The target is the bacterial small ribosomal subunit protein bS6.

Target sequence (residues written without a prefix): MTKRRKKLKNYEVLTVFKASLDADEIDKNLSKIEENVNKFEGKIVKVEKIGRKKLAYDIQKFSDGYFVNQIVALPAEKVKEFRRMLKLNDNILRIMLLDITEKAAV

Starting antibody Fv (heavy chain H: and light chain L:, each numbered sequentially): VH: EVQLQQSGAELVRAGSSVKMSCKASGYTFTYYRMNWVKQRPGQGLEWIGYIIPDNGDTKYNEKFKGKTTLTVDKSSSTAYMQLRSLTSEDSAVYFCARGFSLYLAGALGYWGQGTTLTVSS VL: DISMTQGTSSLSARLGDRVTISCRASQDIRNRLNWYQQKPDGTVSLLIYYADSLASGVPSRFSGSGSGTDYSLTISTLEQEDIATYFCQQDYSGPLTFGGGTKLEIK

Structure prediction before any mutation:
């Protein structure tokens, strides 16, 4: 009847999108990411749309990217699959994912 | 998983009021808009409005202003819709529906099972 | 208000057929178009968001296309469980508005 909750860890996820995407297309992609987080029984904790910034070097002929930082709570066993899903998104140039759980347990 | 559980069917007399509920689970209730949608037989779907659970702010379809009041109880993760001055035109199935995401809030990603309202004379 | 028109209210097709359901908006809605499936038991679910993005758990035989004012939902190979009524809906401008629905039946 009552399902035992999985222990969630917090991850800082920096996503760099192709600069060719407009605001609605960014929102579409963020919605897809959110849908997958929910499927993995996690939640979005915080989002910061950092915006357009120059890249240190070109990626796929882009010299700029659109940066979004998120704090995502996920079960640890789902992190590999989450990272894989992000890598398969053709609109994402780069991903940085860091475990930041050390501050909180609830 | 996101679940929206609506209150049971209602049979009420014309001229009265009714208040139906939508209990949410499986997500952070205050993060997402709760929408309400009316479906009359043969009339398709009509958007009634939404409420923002965090602060109680509402947006109504002009067609339903004066008829409808949306409220929430954050402590029980429950949204409510009250319909007043009921007529036969209010006989319908009413759905609650949560916005799909933080970003595409106008897509209705998760729906309750519906509450059937029948208004008798 | 933006009106949404589904030109066909009822459509019959055979199992295995390719089925296309059309939706037209009264103005450009910039791909802010969603598709819903309502099963005979009344259950409603989101199929497609932002014109062509498949919601999680929706079979890959469903696809969305279109732009501007003209949009389509396609079922590549019709299956029995696809018996339902399909609604388009715009979220470009308030109030949110739906098409009249297309009821899909098996011949």
């Amino acid at each position: 009847m009552t399902k035992r909750r999985k222990k969630l860890k917090n991850y800082e996820v920096l996503t760099v999108f192709k600069a060719s995407l407009d605001a609605d297309e960014i929102d579409k992609n963020l919605s897809k990411i959110e849908e997958n987080v929910n499927k993995f029984e996690g939640k979005i904790v915080k989002v910061e749309k950092i915006g357009r910034k120059k890249l240190a070097y070109d990626i796929q002929k882009f010299s700029d990217g659109y940066f979004v930082n998120q704090i995502v709570a996920l079960p640890a066993e789902k992190v590999k699959e989450f990272r894989r899903m992000l890598k398969l998104n053709d609109n994402i140039l780069r991903i940085m994912l860091l475990d930041i759980t050390e501050k909180a347990a609830v | 998983e996101v679940q929206l559980q609506q209150s049971g069917a209602e049979l009420v007399r014309a001229g009265s009021s009714v208040k139906m509920s939508c209990k949410a689970s499986g997500y952070t209730f205050t993060y997402y808009r709760m929408n309400w949608v009316k479906q009359r037989p043969g009339q398709g779907l009509e958007w009634i409005g939404y409420i923002i659970p965090d602060n109680g702010d509402t947006k109504y379809n002009e067609k339903f202003k004066g008829k409808t009041t949306l409220t929430v109880d954050k402590s029980s993760s429950t949204a409510y819709m009250q319909l007043r001055s009921l007529t036969s035109e209010d006989s319908a199935v009413y759905f609650c529906a949560r916005g799909f995401s933080l970003y595409l809030a106008g897509a209705l990603g998760y729906w309750g099972q519906g509450t059937t309202l029948t208004v008798s004379s | 208000d933006i009106s949404m028109t589904q030109g066909t209210s009822s459509l019959s097709a055979r199992l295995g057929d390719r089925v296309t359901i059309s939706c037209r908006a009264s103005q450009d809605i910039r791909n802010r178009l969603n598709w819903y499936q309502q099963k005979p038991d009344g259950t409603v679910s989101l199929l497609i968001y932002y014109a062509d993005s498949l919601a999680s758990g929706v079979p890959s035989r469903f696809s969305g296309s279109g732009s501007g004012t003209d949009y389509s939902l396609t079922i590549s190979t019709l299956e029995q469980e696809d018996i339902a009524t399909y609604f388009c809906q715009q979220d470009y401008s308030g109030p949110l508005t739906f098409g009249g629905g297309t009821k899909l039946e098996i011949k």

All structures and binding changes here come from a computational model assessing predicted interfaces, not from measurement.

What happens with arginine in place of H:Phe100, in CDR-H3?

Result: The predicted effect is strongly negative. The phenylalanine rests against Ser31 and Glu35 on a target helix. Arginine might seem a natural partner for glutamate, but this candidate cannot be placed reliably, so the ring's packing may matter more than charge.

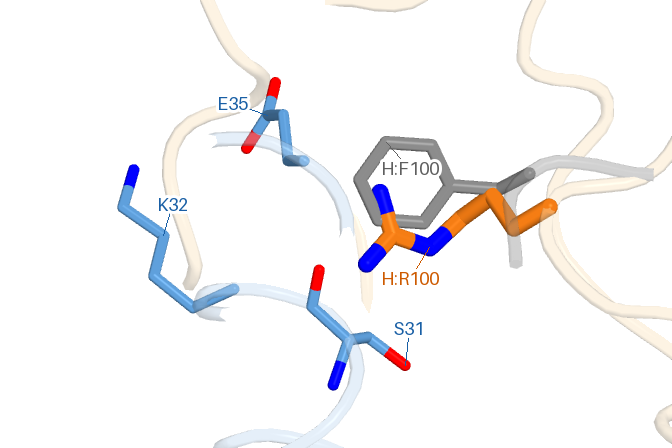
Arginine in place of H:Phe100, overlaid on the parent pose near Ser31, Lys32 and Glu35, with the old side chain gray, the new one orange and target residues blue. Only one of the repeated predictions is pictured each time, with dashes for its possible hydrogen bonds; the text counts only contacts that most of the models share.

How does a candidate fare with serine in place of H:Tyr31, isoleucine in place of H:Leu102, methionine in place of H:Tyr103 and asparagine in place of L:Asp52?

Result: It ranks lower. In the parent sequence, H:Tyr31 only grazes the target, H:Leu102 lies against Glu34 and Ile44, H:Tyr103 covers Asp27, Leu30 and Val47, and L:Asp52 forms a salt bridge with Lys28. The new pose is uncertain, and no single mutation can be blamed.

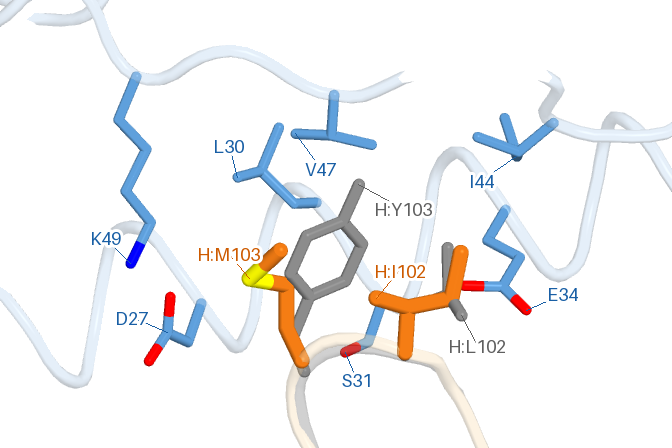
Methionine at H:103 and isoleucine at H:102, with Asp27, Leu30, Glu34, Ile44 and Val47.

What about proline in place of H:Thr28, in CDR-H1?

Result: Predicted binding is essentially unchanged. Threonine just brushes Lys43 and proline makes no lasting contact, so there was probably little to lose.

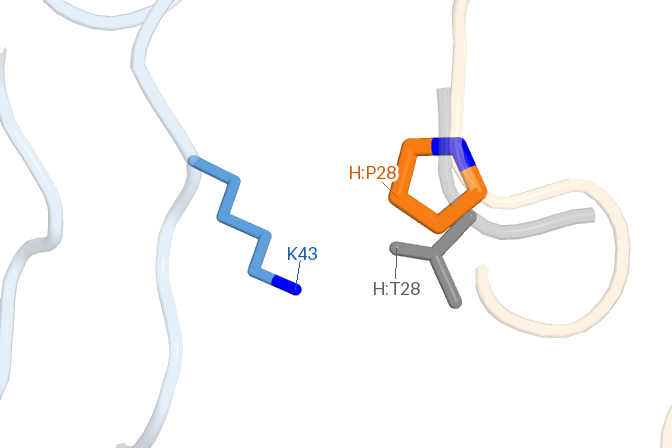
Proline in place of H:Thr28, near Lys43.

What comes of valine in place of H:Leu102 with tryptophan in place of H:Tyr103?

Result: The modelled interface deteriorates. Both original residues reach nonpolar side chains where the target's helix meets its strands. Shrinking one and enlarging the other may spoil that fit, though no dependable pose shows how.

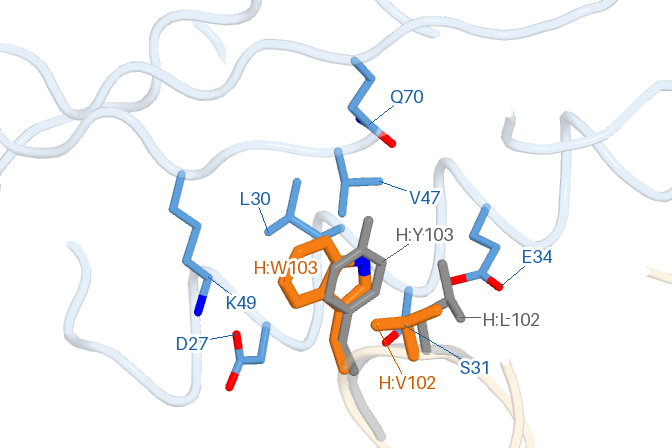
Valine at H:102 and tryptophan at H:103, with Asp27, Leu30, Glu34 and Val47.

How does isoleucine do in place of H:Tyr32, in CDR-H1?

Result: Predicted binding is sharply reduced. Tyrosine both leans on Glu34 and hydrogen-bonds to it. Isoleucine has neither ring nor hydroxyl, which may explain why the candidate finds no convincing pose.

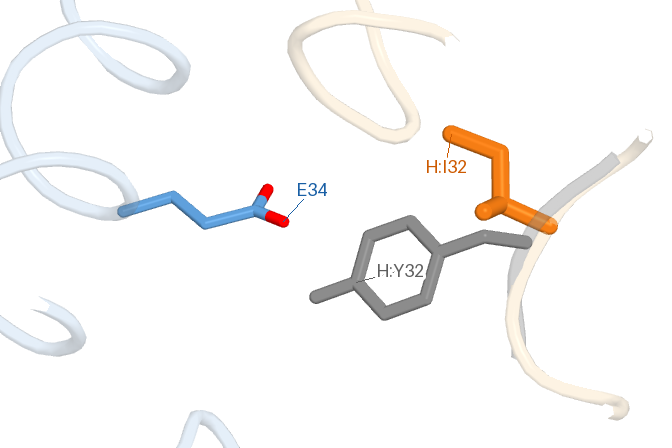
Isoleucine in place of H:Tyr32, beside Glu34.

What does arginine do in place of H:Leu104, in CDR-H3?

Result: It is predicted to weaken binding. Leucine sits against Asp27 and Ser31, and arginine trades that packing for a salt bridge with Asp24. An exposed ion pair competes with water and apparently does not repay the loss.

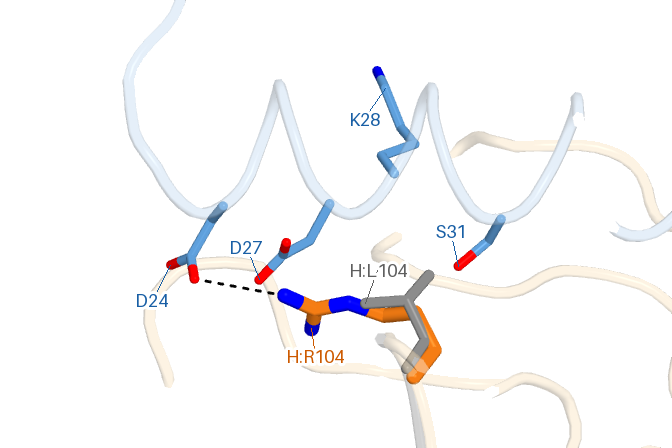
Arginine in place of H:Leu104, with Asp24, Asp27, Lys28 and Ser31.

What follows from glutamine in place of H:Tyr31 and alanine in place of L:Leu54?

Result: Predicted binding is improved, and this becomes the parent sequence. Where tyrosine only skimmed Ile44 and Val45, glutamine hydrogen-bonds to the backbone of Ile44, a strand residue. L:54, in CDR-L2, hardly reaches Glu35 in either form. Elsewhere, L:Arg32 gains packing on Asp24 while L:Ser56 loses its packing on Glu35. The new hydrogen bond is a plausible cause, but the mutations arrive together.

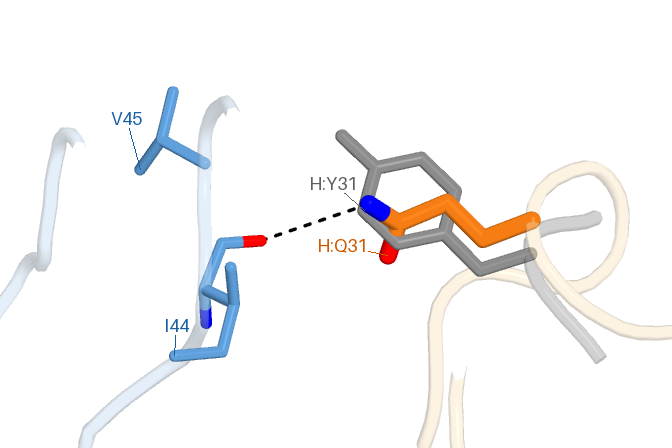
Glutamine in place of H:Tyr31, beside Ile44 and Val45.

How about valine in place of H:Tyr32 with tryptophan in place of the framework residue L:Tyr49?

Result: This candidate ranks far lower. The tyrosines' hydrogen bonds to Glu34 and Glu35, respectively, both disappear. Tryptophan settles against Lys28, Ser31 and Lys32, but H:Phe100 loses its packing and L:Ser56 its backbone bond to Glu35. The bulky ring may displace them, although the earlier isoleucine suggests that losing H:Tyr32 is costly by itself.

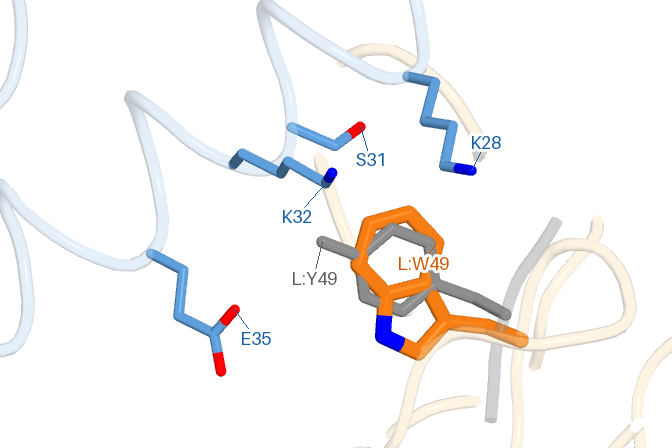
Tryptophan in place of L:Tyr49, with Lys28, Ser31, Lys32 and Glu35.

And valine in place of H:Leu102, on its own?

Result: The predicted effect is negative. The backbone hydrogen bond to Glu34 survives, but the packing on Glu34 and Ile44 goes. Valine, one carbon smaller, seems too short to reach.

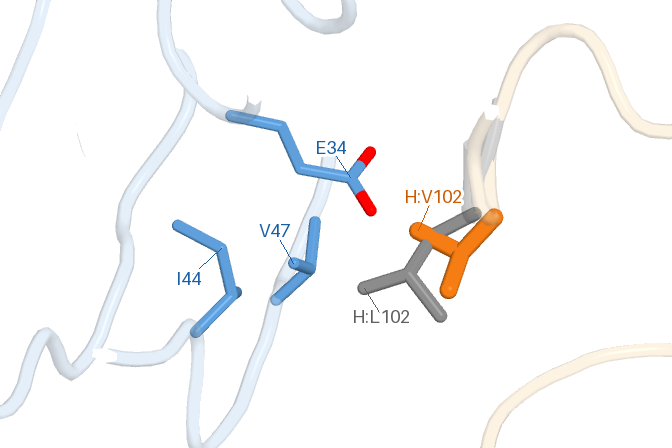
Valine in place of H:Leu102, with Glu34, Ile44 and Val47.

What happens with histidine in place of H:Thr28, asparagine in place of H:Ser101, threonine in place of H:Leu102 and glutamate in place of L:Ser53?

Result: The modelled interface deteriorates severely. In the parent sequence, H:Thr28 is peripheral, H:Ser101 hydrogen-bonds to Ser31, and L:Ser53 does so to Lys28. The pose is now unreliable and the mutations cannot be separated, though threonine shares valine's short reach.

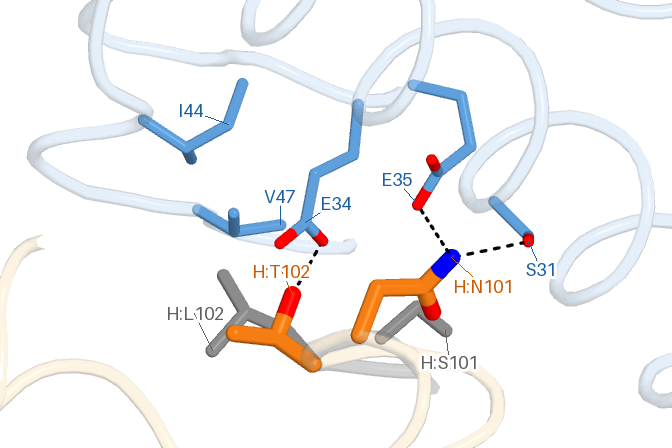
Asparagine at H:101 and threonine at H:102, with Ser31, Glu34, Glu35 and Ile44.

What is the effect of glycine in place of H:Ser101, in CDR-H3?

Result: Predicted binding is greatly reduced. Serine nestles against Ser31 and hydrogen-bonds to it. Glycine removes the hydroxyl and may loosen the loop, and no trustworthy pose emerges.

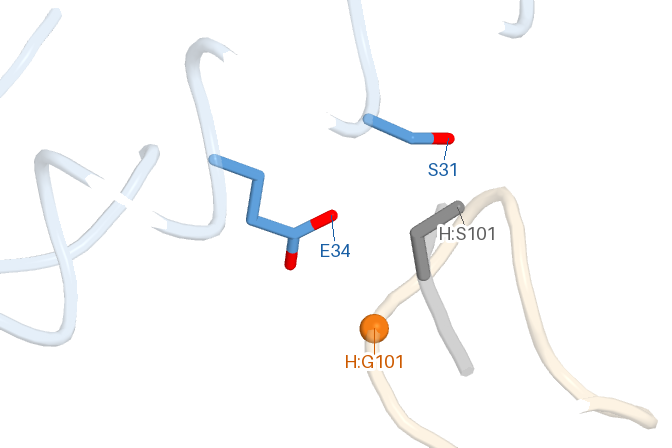
Glycine in place of H:Ser101, near Ser31 and Glu34.

How does methionine fare in place of L:Ser56, in CDR-L2?

Result: The modelled interface improves, giving a new parent sequence. The backbone hydrogen bond to Glu35 stays, and the longer side chain now lies along Glu35, Asn36 and Lys39. Even charged residues have carbon stems that methionine can cover. This seems to outweigh the loss of a salt bridge from L:Arg30 to Asp22 and of L:Arg32's packing on Asp24.

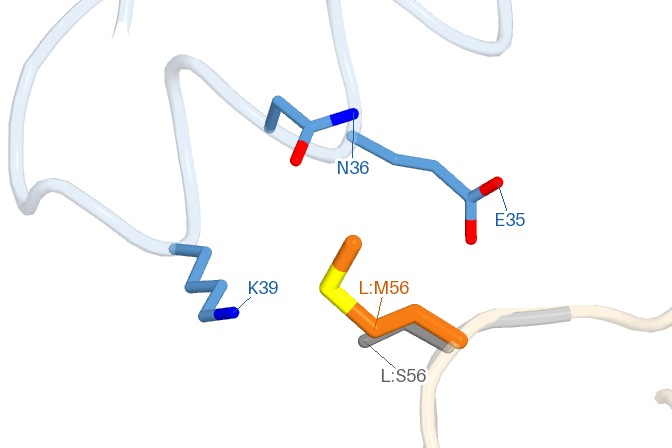
Methionine in place of L:Ser56, with Glu35, Asn36 and Lys39.

What comes of isoleucine in place of H:Leu102, tryptophan in place of H:Tyr103, phenylalanine in place of L:Tyr50 and lysine in place of L:Asp52?

Result: The combination is predicted to weaken binding greatly. Isoleucine preserves leucine's contacts, and phenylalanine still rests on Asp24 and Lys28. Tryptophan adds packing on Lys49 but gives up a hydrogen bond to Gln70. Lysine abolishes the salt bridge with Lys28 and puts like charges near each other. These two polar losses are the likeliest causes, though neither is isolated.

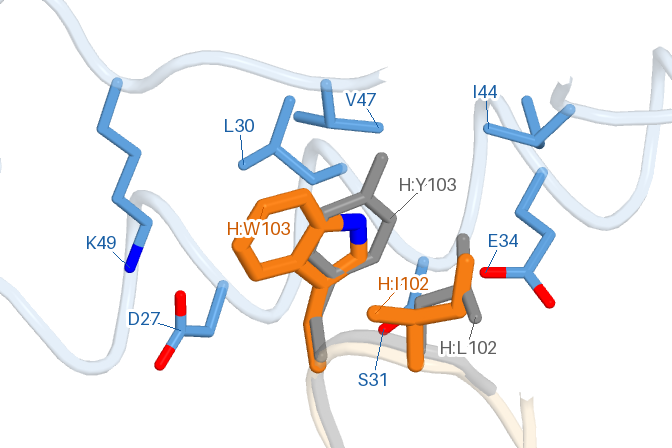
Isoleucine at H:102 and tryptophan at H:103, with Asp27, Leu30, Glu34, Ile44, Val47 and Lys49.

What about glutamate in place of H:Ser101?

Result: The candidate ranks much lower. A larger, negative side chain replaces the hydroxyl that bonds to Ser31, close to the acidic Glu34, and the pose becomes uncertain. Taken with glycine, this suggests that the site needs something both small and able to hydrogen-bond.

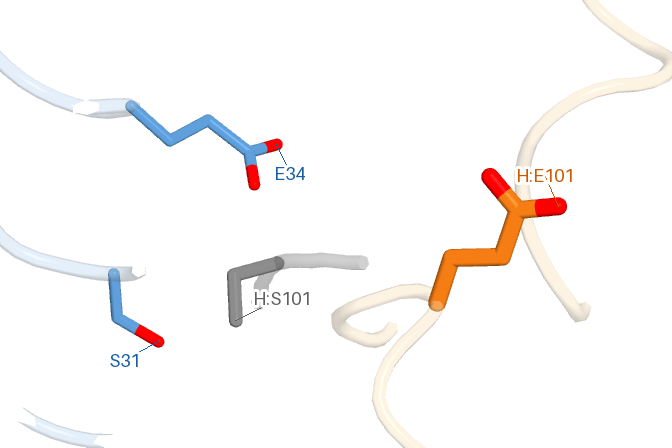
Glutamate in place of H:Ser101, overlaid on the parent pose near Ser31 and Glu34.

What follows from isoleucine in place of H:Leu102, arginine in place of H:Ala105, valine in place of H:Ala107 and phenylalanine in place of L:Tyr49?

Result: The predicted effect is positive, and all four mutations enter the parent sequence. Isoleucine keeps the backbone bond to Glu34 and the packing on Ile44, though not the packing on Glu34. Phenylalanine exchanges a hydrogen bond to Glu35 for packing on Lys32, and L:Arg32 again lies against Asp24. H:105 and H:107 have no stable target contact before or after. The contacts do not clearly explain the gain.

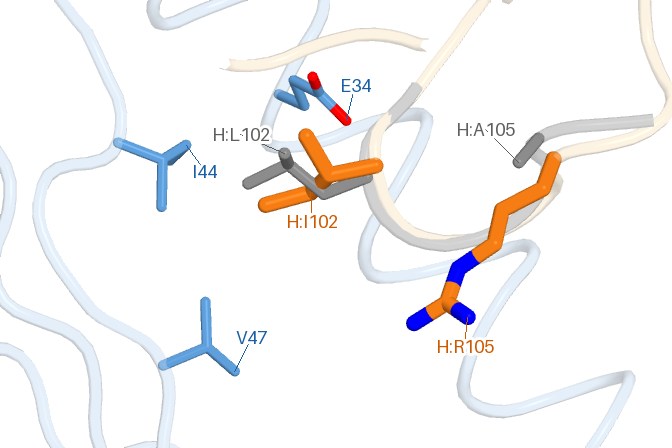
Isoleucine at H:102 and arginine at H:105, with Glu34, Ile44 and Val47.

What happens with leucine back in place of L:Ala54?

Result: Predicted binding is about the same, so alanine stays. Alanine has no steady contact and leucine merely grazes Glu35, while a new hydrogen bond from H:Tyr32 to Asn38 brings no evident benefit. This suggests that H:Gln31 supplied the earlier gain when it arrived with L:Ala54.

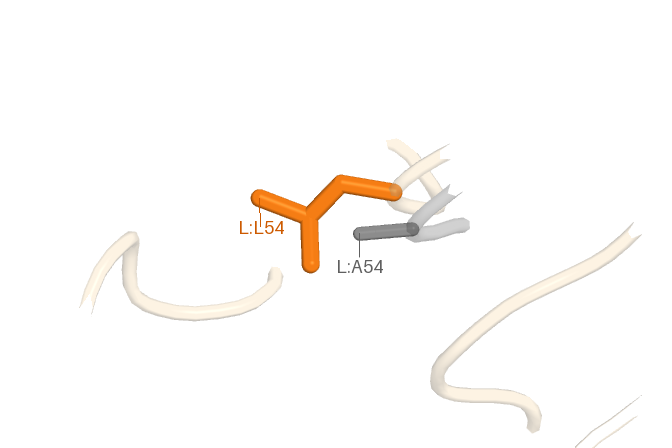
Leucine in place of L:Ala54, with no target residue close enough to be drawn.

How does phenylalanine in place of H:Ile102 fare with proline in place of L:Arg32, in CDR-L1?

Result: Predicted binding is heavily reduced. Proline loses both the salt bridge and the packing with Asp24. Phenylalanine keeps isoleucine's contacts and adds packing on Glu34, but the hydrogen bonds from H:Gln31 to Ile44 and from H:Tyr103 to Gln70 vanish. The lost charge pair, crowding by the ring, or both could be responsible.

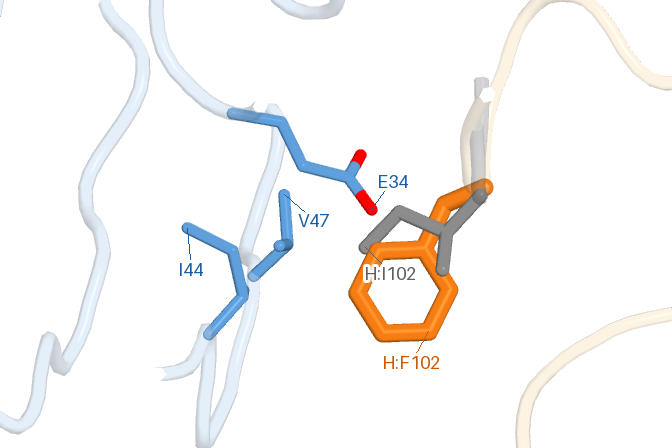
Phenylalanine in place of H:Ile102, with Glu34, Ile44 and Val47.

The best design overall carries H:Gln31, H:Ile102, H:Arg105, H:Val107, L:Phe49, L:Ala54 and L:Met56. It ranks far higher than the start, and its interface is predicted with confidence.

Its sequence: VH: EVQLQQSGAELVRAGSSVKMSCKASGYTFTQYRMNWVKQRPGQGLEWIGYIIPDNGDTKYNEKFKGKTTLTVDKSSSTAYMQLRSLTSEDSAVYFCARGFSIYLRGVLGYWGQGTTLTVSS VL: DISMTQGTSSLSARLGDRVTISCRASQDIRNRLNWYQQKPDGTVSLLIFYADSAAMGVPSRFSGSGSGTDYSLTISTLEQEDIATYFCQQDYSGPLTFGGGTKLEIK

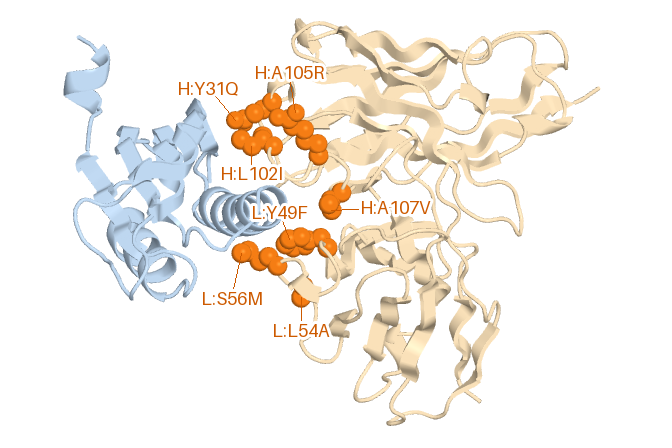
The final complex, with the target pale blue, the binder pale orange and the side chains that differ from the start as orange spheres.

So what does this target want from a binder? The predictions favor close cover of the helical surface from Asp24 to Lys39, with CDR-H3 at the center. That means an aromatic ring at H:100 against Glu35, a small hydroxyl at H:101 for Ser31, and leucine at H:104 along the helix. H:102 suits leucine or isoleucine, long enough to reach Ile44, and tyrosine at H:103 covers Leu30 and Val47 while bonding to Gln70.

Around that center, they favor tyrosine at H:32 for Glu34, glutamine at H:31 for the Ile44 backbone, and methionine at L:56 along Glu35, Asn36 and Lys39. The charge pairs of L:Arg32 with Asp24 and L:Asp52 with Lys28 look worth keeping, although both were changed only alongside other mutations. H:28 and L:54 appear tolerant.

The predictions argue against trading packed side chains for arginine at H:100 or H:104, shortening H:102, replacing H:Ser101, or putting a small aliphatic residue at H:32. Although this surface is rich in charges, the modelled gains come mainly with snug packing and well-placed hydrogen bonds.